The target is a DNA-binding helix-turn-helix protein.

Target sequence: MSDFRIKDEQLKELGDYLKKVRESKDYSYGQVAAYTNLNKKEIFMLENGQKKKPNPFYLKALSAFYKIDLSKLYKIIGYMDNEGEMSDEIEDYKIDDEMLNLLKLLDVKSQKNILNEMVEKIEYIKLKNGDYKEAEALIQKTKEKIDEL

Starting minibinder sequence: SIQMRILILQIMISILEDQLAQKAYQYWQTLNRKDEVEEEIEKGPSEELEEELARLNRRMRELKEEQREIVKQANVLKRALIKAKKIAAQ

Co-folded model of the target and the binder:
């Protein structure tokens, strides 16, 4: 049974990885803060293992900006299980075609309705979280793109 | 069209990653409550507190299993996206 407590070694590993990614992309703390709307001090604290229970949404924002695997960040600090990750690679290839074939069963109108519902859900989440202003232009551009399909 | 398929896959992956973050947040909240219960048990053990601790531990394990399933679904879609982008590049 693993201890649910986050160990300093895990926090250091997370921080070192995030720092390495930022530096490899030649970003300053200020640049990352500007693009993600995260607090510059919080990013510094995360990189130095000073946040003892990192907020999962902060990690999500960083993973989205850096284009790195979110699940890796959660696994490092024990918010997510490490086991079973590799067992389904062959099945993933086979399932890929079946998922695409399912989407093809829908006509264009129905596909547009699904896409619009997804965008509306994202919009709702952004409004609830209080960060709609930063996402507004992307949301509206995406709605326009869907209408053009 | 292949462009519509790519857009659908990108949005579905984004939704799954939002769901993953929500499960991690619930895990984080449960962990915070667990720490509080453990402090209360140190002050005065009770059967009710021990039962809550057992429920919290079970909830944390359930959340990890749900996260694993979300990642499996996201990986299927990510591989489909790679194939769709290759087709679009031809």
């Amino acid at each position: 049974m693993s201890d649910f407590r986050i160990k300093d070694e895990q926090l250091k590993e997370l921080g070192d990885y995030l720092k390495k990614v930022r530096e490899s992309k030649d970003y300053s703390y200020g640049q990352v803060a500007a693009y993600t709307n995260l607090n510059k001090k919080e990013i510094f604290m995360l990189e130095n293992g000073q946040k003892k229970k990192p907020n999962p949404f902060y990690l999500k924002a960083l993973s989205a900006f850096y284009k790195i695997d979110l699940s890796k960040l959660y696994k490092i600090i024990g918010y997510m299980d490490n086991e079973g990750e590799m067992s389904d690679e062959i099945e993933d290839y086979k399932i890929d075609d079946e998922m695409l074939n399912l989407l093809k069963l829908l006509d264009v109108k129905s596909q547009k309705n699904i896409l619009n519902e997804m965008v509306e859900k994202i919009e709702y989440i952004k409004l609830k979280n209080g960060d709609y202003k930063e996402a507004e232009a992307l949301i509206q551009k995406t709605k326009e793109k869907i209408d053009e399909l | 069209s292949i462009q519509m398929r790519i857009l659908i896959l990108q949005i579905m992956i984004s939704i799954l990653e939002d769901q993953l973050a929500q499960k991690a947040y619930q895990y984080w909240q449960t962990l915070n409550r667990k720490d509080e219960v453990e402090e209360e048990i140190e002050k005065g053990p009770s059967e009710e507190l021990e039962e809550e601790l057992a429920r919290l531990n079970r909830r944390m394990r359930e959340l990890k299993e749900e996260q694993r399933e979300i990642v499996k679904q996201a990986n299927v879609l990510k591989r489909a996206l790679i194939k769709a982008k290759k087709i679009a590049a031809q």

All structures and binding outcomes here come from computational prediction, and none has been measured in an experiment.

The first design carries Tyr25Phe, in the binder's first helix, where the tyrosine rests against target Phe57. Computed binding is about the same, so the starting sequence remains the baseline, the best design so far. Phenylalanine keeps the contact with Phe57, which suggests that the ring matters more here than the hydroxyl.

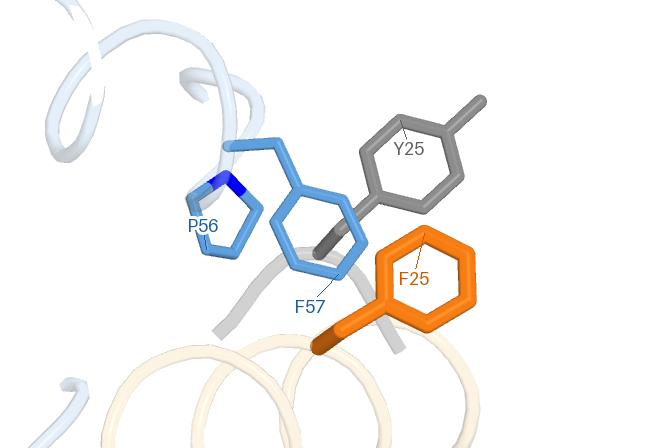
Tyr25Phe beside target Pro56 and Phe57, with the old side chain in gray, the new one in orange and target residues in blue. In every panel, a dashed line is a polar contact in that particular model; some don't hold up in repeat predictions, and the text doesn't count them.

Arg5Tyr replaces an arginine near the start of the first helix that only grazes target Leu100. The mutation is expected to enhance affinity, and this design becomes the baseline. Tyrosine lies against target Leu138, while binder Met4, Met12 and Ser14 gain contacts with target Met118, Ile146 and Leu100, respectively. An uncharged ring probably suits this hydrophobic surface better than a charged group that prefers water.

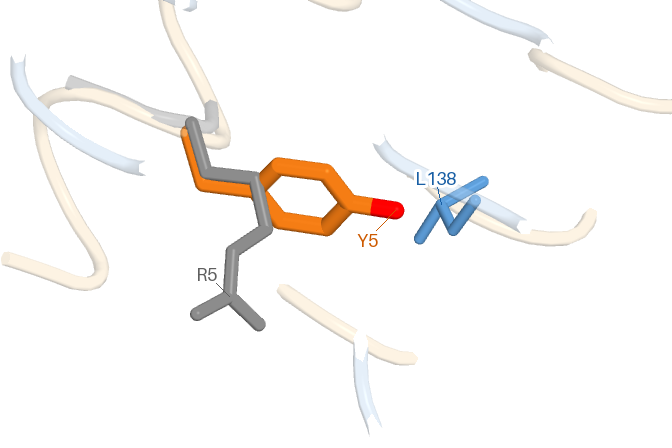
Arg5Tyr near target Leu138, with the old binder overlaid on the new pose.

Ala21Ile/Lys64Arg changes both helices. Binder Ala21 sits against target Phe57 and Lys60, while Lys64 hydrogen-bonds to the backbone of target Gly78 and forms a salt bridge with Asp81. Computed binding goes down sharply, and the pair is dropped. The binder shifts: isoleucine touches target Lys60 and Leu70, arginine keeps the hydrogen bond but loses the salt bridge, and binder Tyr5 leaves target Leu138. A branched side chain may not fit where alanine did, although either mutation could be responsible.

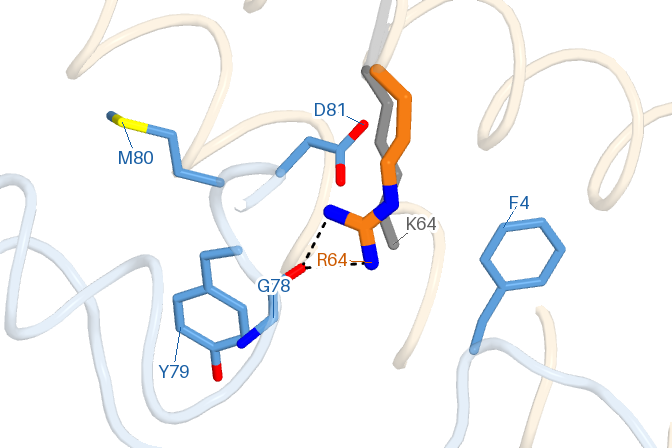
Lys64Arg with target Phe4 and Gly78 through Asp81, the old binder overlaid on the new pose.

Lys78Ile/Lys85Pro removes two lysines from the second helix. Lys78 pairs with target Asp69 and lies along Ile90 and Tyr93, and Lys85 hydrogen-bonds to the backbone of target Lys94. The design ranks about level with the baseline and is not kept. Isoleucine touches target Ser87 and Ile90, while proline has no stable contact. Proline usually disrupts a helix, but this close to the chain's end it may cost little.

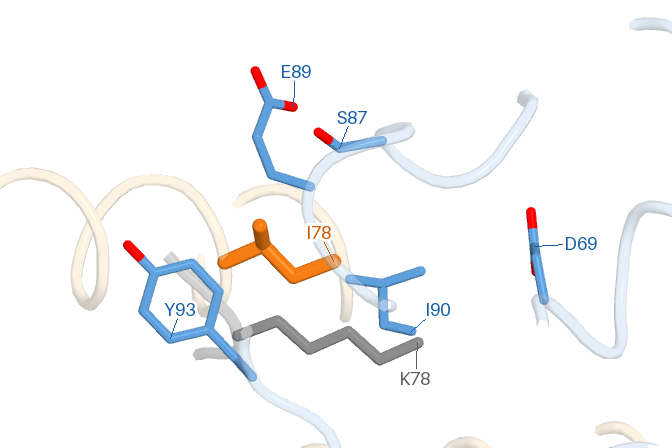
Lys78Ile among target Asp69, Ser87, Glu89, Ile90 and Tyr93.

Glu38Gln neutralizes a first-helix glutamate that has no lasting target contact in the baseline. Predicted affinity hardly moves, and the glutamate stays. Glutamine finds no partner either, so this charge seems to matter little.

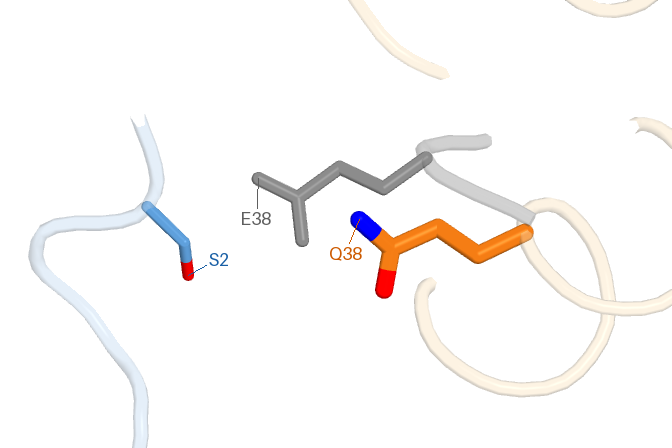
Glu38Gln near target Ser2.

In Ser14Ala/Asp35Glu, both mutations fall in the first helix. The serine touches target Leu100 and hydrogen-bonds to Lys104, and the aspartate forms a salt bridge with target Lys53. This design ranks worse and is set aside. Alanine still touches Leu100 but has no hydroxyl to offer Lys104, whereas glutamate preserves the bridge to Lys53. The missing hydrogen bond is a plausible cause, but the longer acid could also contribute, since nearby binder Leu31 loses contact with target Ile6.

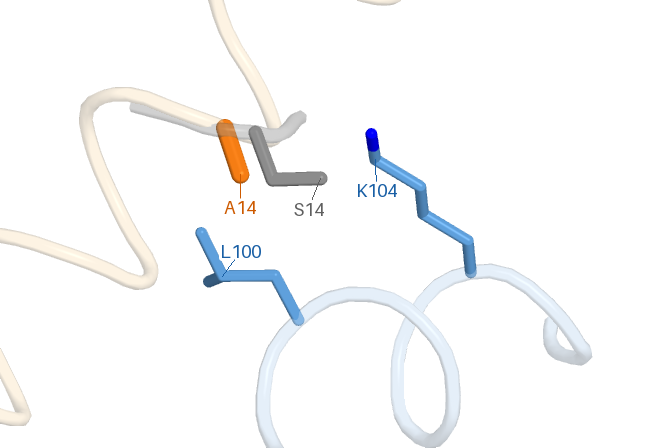
Ser14Ala beside target Leu100 and Lys104.

Ile15Met alters a first-helix residue that contacts target Gln111 and Leu149. Computed binding is essentially unchanged, and the baseline stands. Methionine reaches the same partners, so a flexible hydrophobic chain apparently serves as well as a branched one.

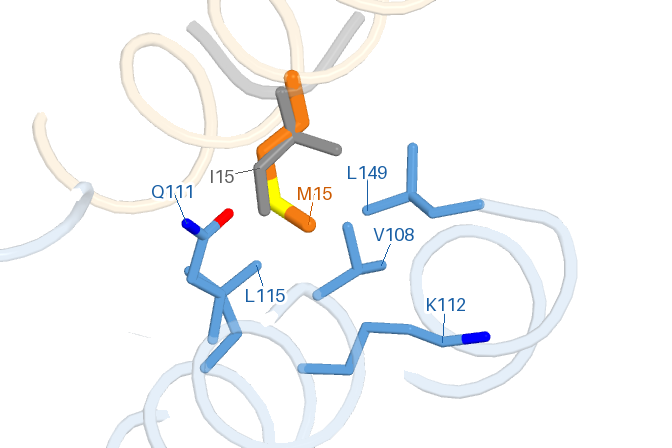
Ile15Met among target Val108, Gln111, Lys112, Leu115 and Leu149.

Lys85Ser returns to the binder lysine that hydrogen-bonds to the backbone of target Lys94. The design ranks much as the baseline does and is not adopted. Like proline before it, serine makes no steady contact. The hydrogen bond therefore looks dispensable, perhaps because water can satisfy both partners.

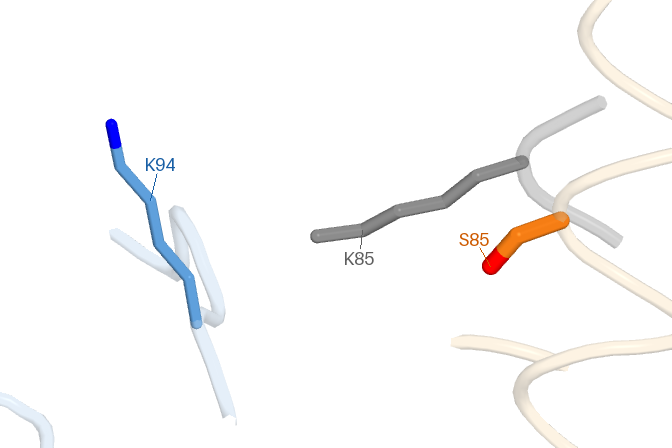
Lys85Ser near target Lys94.

Leu7Phe enlarges a first-helix side chain that leans on target Met99. No real change in affinity is predicted, so leucine stays. The ring touches target Met118 as well as Met99. There seems to be room for it, but an added contact need not bring an added benefit.

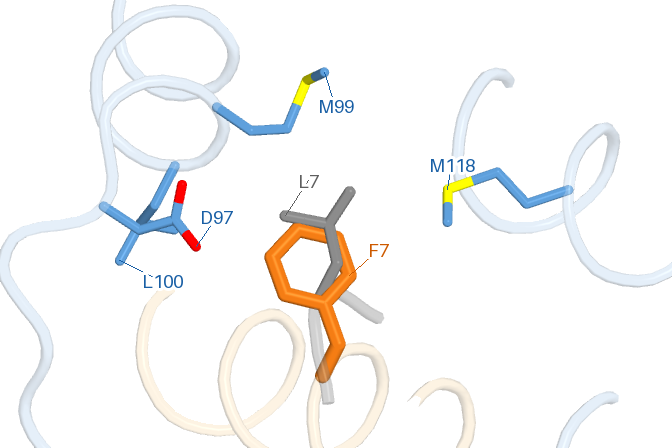
Leu7Phe with target Asp97, Met99, Leu100 and Met118.

Next door, Ile8Leu moves the branch point of a binder side chain nestled against target Leu115 and Met118. Computed binding holds steady, and the mutation is not carried forward. Leucine keeps these partners and adds target Val119. The patch appears to accept either shape of aliphatic chain.

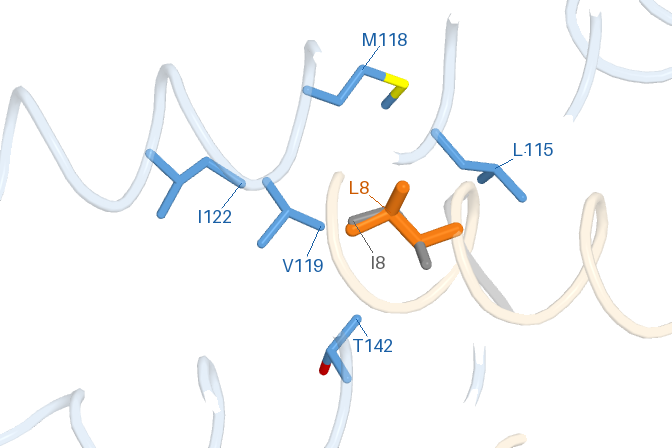
Ile8Leu among target Leu115, Met118, Val119, Ile122 and Thr142.

Leu31Thr puts a smaller, polar residue into the first helix, where leucine touches target Ile6 and Lys53. The ranking is about the same, leaving the baseline in place. Threonine contacts target Phe4 and hydrogen-bonds to Lys53, which may offset the hydrophobic contact it gives up.

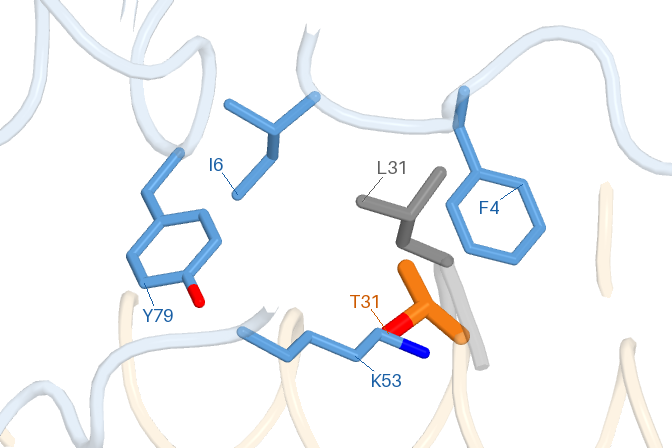
Leu31Thr with target Phe4, Ile6, Lys53 and Tyr79.

Leu20Ala shortens a first-helix leucine seated against target Ser71, Tyr74 and Met80. The mutation is expected to reduce affinity greatly and is discarded. Alanine only brushes Met80, the pose shifts, and binder Ser14, Ile15 and Glu17 lose contacts too. The leucine likely acts as an anchor, filling a hydrophobic site that holds the rest of the helix in position.

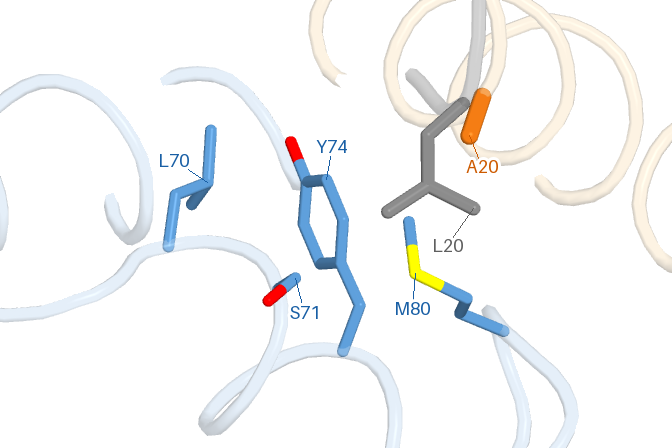
Leu20Ala beside target Leu70, Ser71, Tyr74 and Met80.

Gln10Lys/Asn32Gln changes two first-helix amides: Gln10 touches target Ile95, and Asn32 hydrogen-bonds to target Lys53. Computed binding stays roughly where it was, and neither mutation is retained. Lysine lies along target Tyr93 and Ile95, and glutamine maintains the bond to Lys53. Each replacement can apparently do the job of the original.

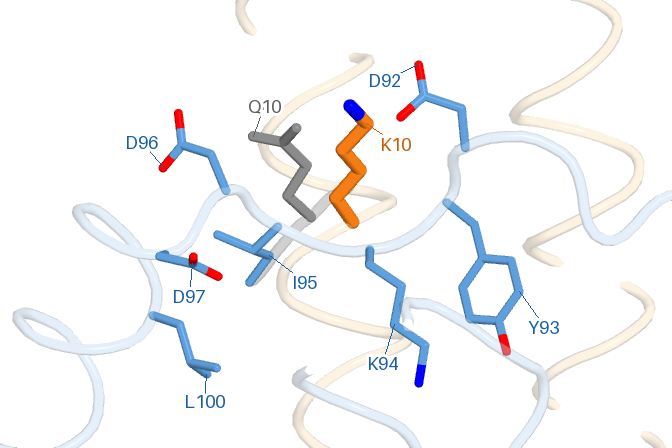
Gln10Lys alongside target Asp92 through Asp97 and Leu100.

Asn57Lys/Arg68Lys places two lysines in the second helix. Asn57 touches target Phe4, and Arg68 forms salt bridges with target Asp81 and Glu83. Computed binding goes up, making this the new baseline, with Tyr5 still included. Binder Lys57 keeps the Phe4 contact and adds a salt bridge with target Asp3. Binder Lys68 lies against target Asp81 and pairs with it, but not with Glu83. The new charge pair at Asp3 is an appealing explanation, though neither mutation is tested alone.

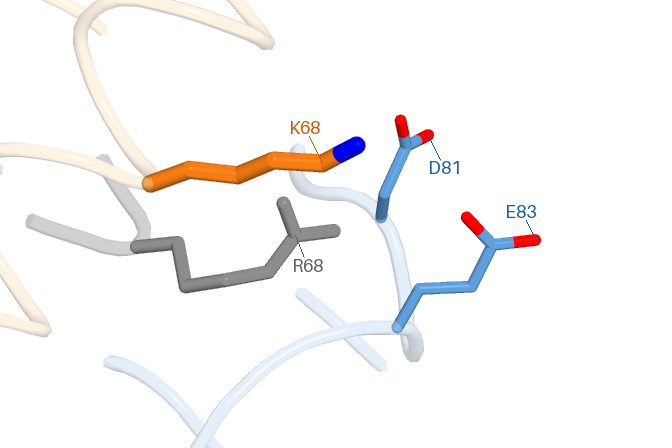
Arg68Lys near target Asp81 and Glu83.

Tyr27Trp concerns a first-helix tyrosine that rests on target Tyr79 and hydrogen-bonds to the backbone of Gly78. The design ranks worse, so tyrosine is retained. Tryptophan touches target Phe4 and Tyr79 but loses the hydrogen bond, and binder Lys34, Lys57 and Met60 all lose contact with Phe4. The larger ring probably disturbs its neighbors' grip on that residue while giving up a well-placed hydroxyl.

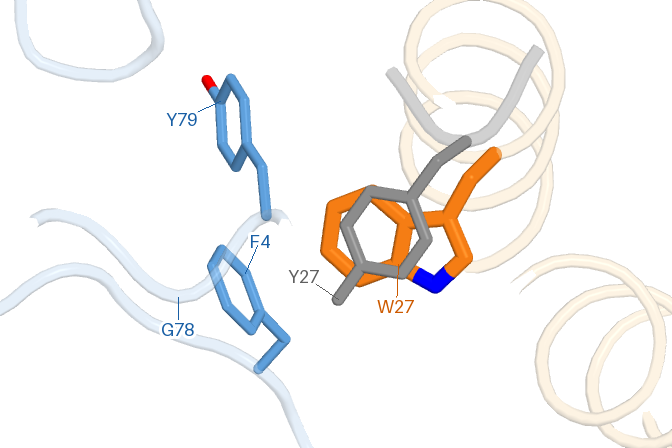
Tyr27Trp with target Phe4, Gly78 and Tyr79.

Gln10Tyr offers an aromatic ring in place of the binder glutamine that touches target Ile95. Predicted affinity is little changed, and the baseline remains. Tyrosine makes no persistent target contact. Together with the earlier lysine variant, this suggests that position 10 contributes little.

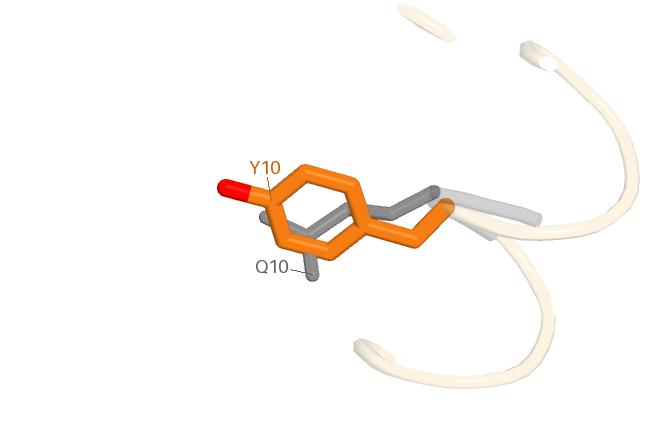
Gln10Tyr, with the old binder overlaid on the new pose and no target residue close enough to draw.

Ala24Arg/Lys78Arg introduces an arginine into each helix. Binder Ala24 fits against target Pro56 and Tyr74, while Lys78 pairs with target Asp69 and touches Ile90 and Tyr93. The design ranks far worse and is dropped. Arg24 leaves Pro56 and touches target Tyr74 and Met80, and Arg78 trades its former partners for target Met86. Because position 78 accepted isoleucine in an earlier pair, suspicion falls on the long, charged chain in alanine's snug site, but this design cannot separate the two effects.

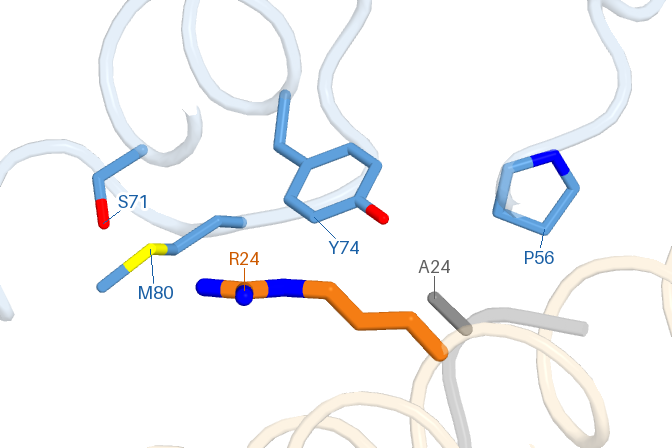
Ala24Arg among target Pro56, Ser71, Tyr74 and Met80.

Met12Asp puts a short acid in the first helix, where methionine contacts target Lys145, Ile146 and Leu149. Computed binding is about the same, and methionine stays. Aspartate has no stable partner, and binder Met4, Ile15 and Leu16 also lose contacts. The contacts do not explain why these losses cost so little.

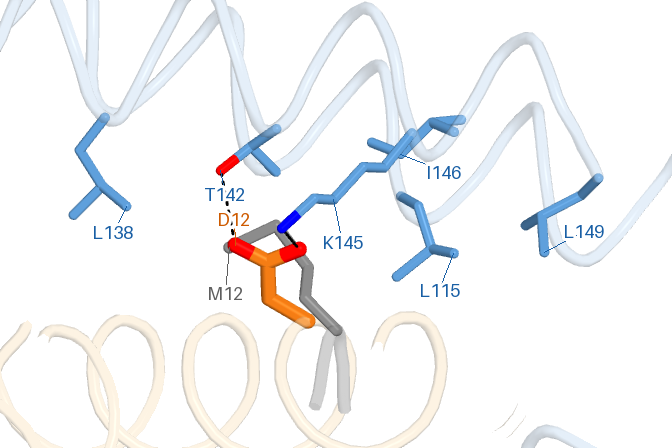
Met12Asp near target Leu115, Leu138, Thr142, Lys145, Ile146 and Leu149.

Tyr5Met/Ile15Leu changes the first-helix residues that touch target Leu138 and Gln111, respectively. The design ranks on a par with the baseline and does not replace it. Methionine reaches target Ile122, Leu138 and Thr142, while leucine keeps the Gln111 contact. The earlier gain at position 5 thus seems to reflect hydrophobic character more than a need for a ring.

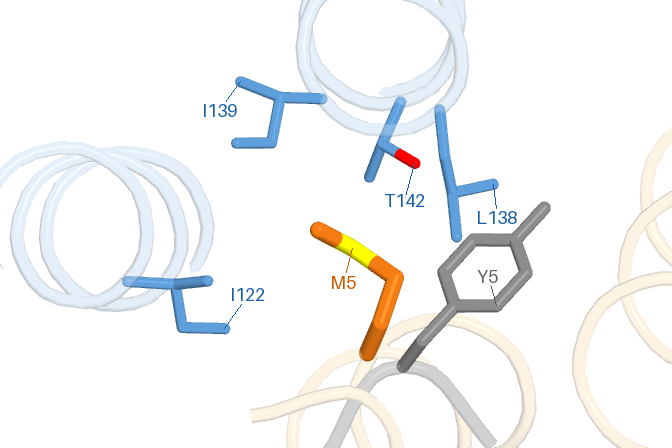
Tyr5Met beside target Ile122, Leu138, Ile139 and Thr142.

The best design overall is Arg5Tyr/Asn57Lys/Arg68Lys. It ranks far better than the starting binder, and its interface is predicted with confidence.

Its sequence is: SIQMYILILQIMISILEDQLAQKAYQYWQTLNRKDEVEEEIEKGPSEELEEELARLKRRMRELKEEQKEIVKQANVLKRALIKAKKIAAQ

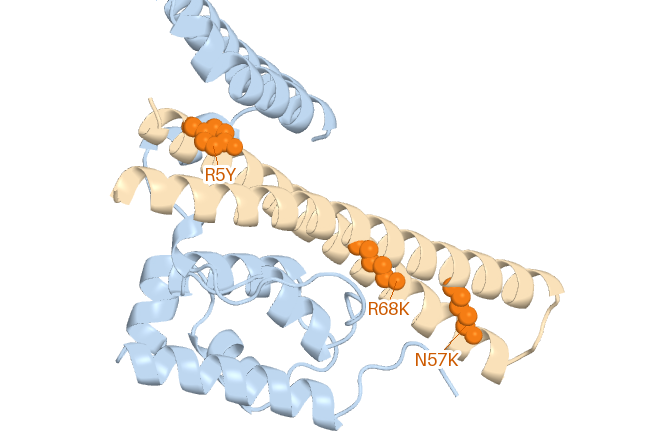
The whole final complex, with the target in pale blue, the binder in pale orange and side chains that differ from the start as orange spheres.

For this target, the predictions favor a closely fitted center on the binder's first helix. Position 20 needs a substantial hydrophobic side chain, such as leucine, against target Leu70, Ser71, Tyr74 and Met80. Positions 21 and 24 are safest as alanine, facing target Phe57 and Pro56, although the evidence comes from paired mutations. Tyrosine suits position 27, where it bonds to the backbone of target Gly78, and either tyrosine or phenylalanine serves at 25. Binder Trp28 lies against target Lys53, Pro56 and Tyr79, but its importance is untested.

Toward the binder's N-terminus, the predictions prefer tyrosine or methionine to arginine at position 5, facing target Leu138, and allow hydrophobic exchanges at 7, 8 and 15. On the second helix, they favor lysines at 57 and 68 together, opposite target Asp3 and Asp81. Binder positions 10, 12, 31, 38 and 85 appear tolerant.

The changes to avoid are shrinking binder Leu20 and enlarging Tyr27 to tryptophan. The paired results also argue for caution about adding bulk at 21 or 24, putting arginine at 64 or 78, and altering Ser14 and Asp35 together. Throughout, preserving the central fit counts for more in the predictions than simply adding contacts.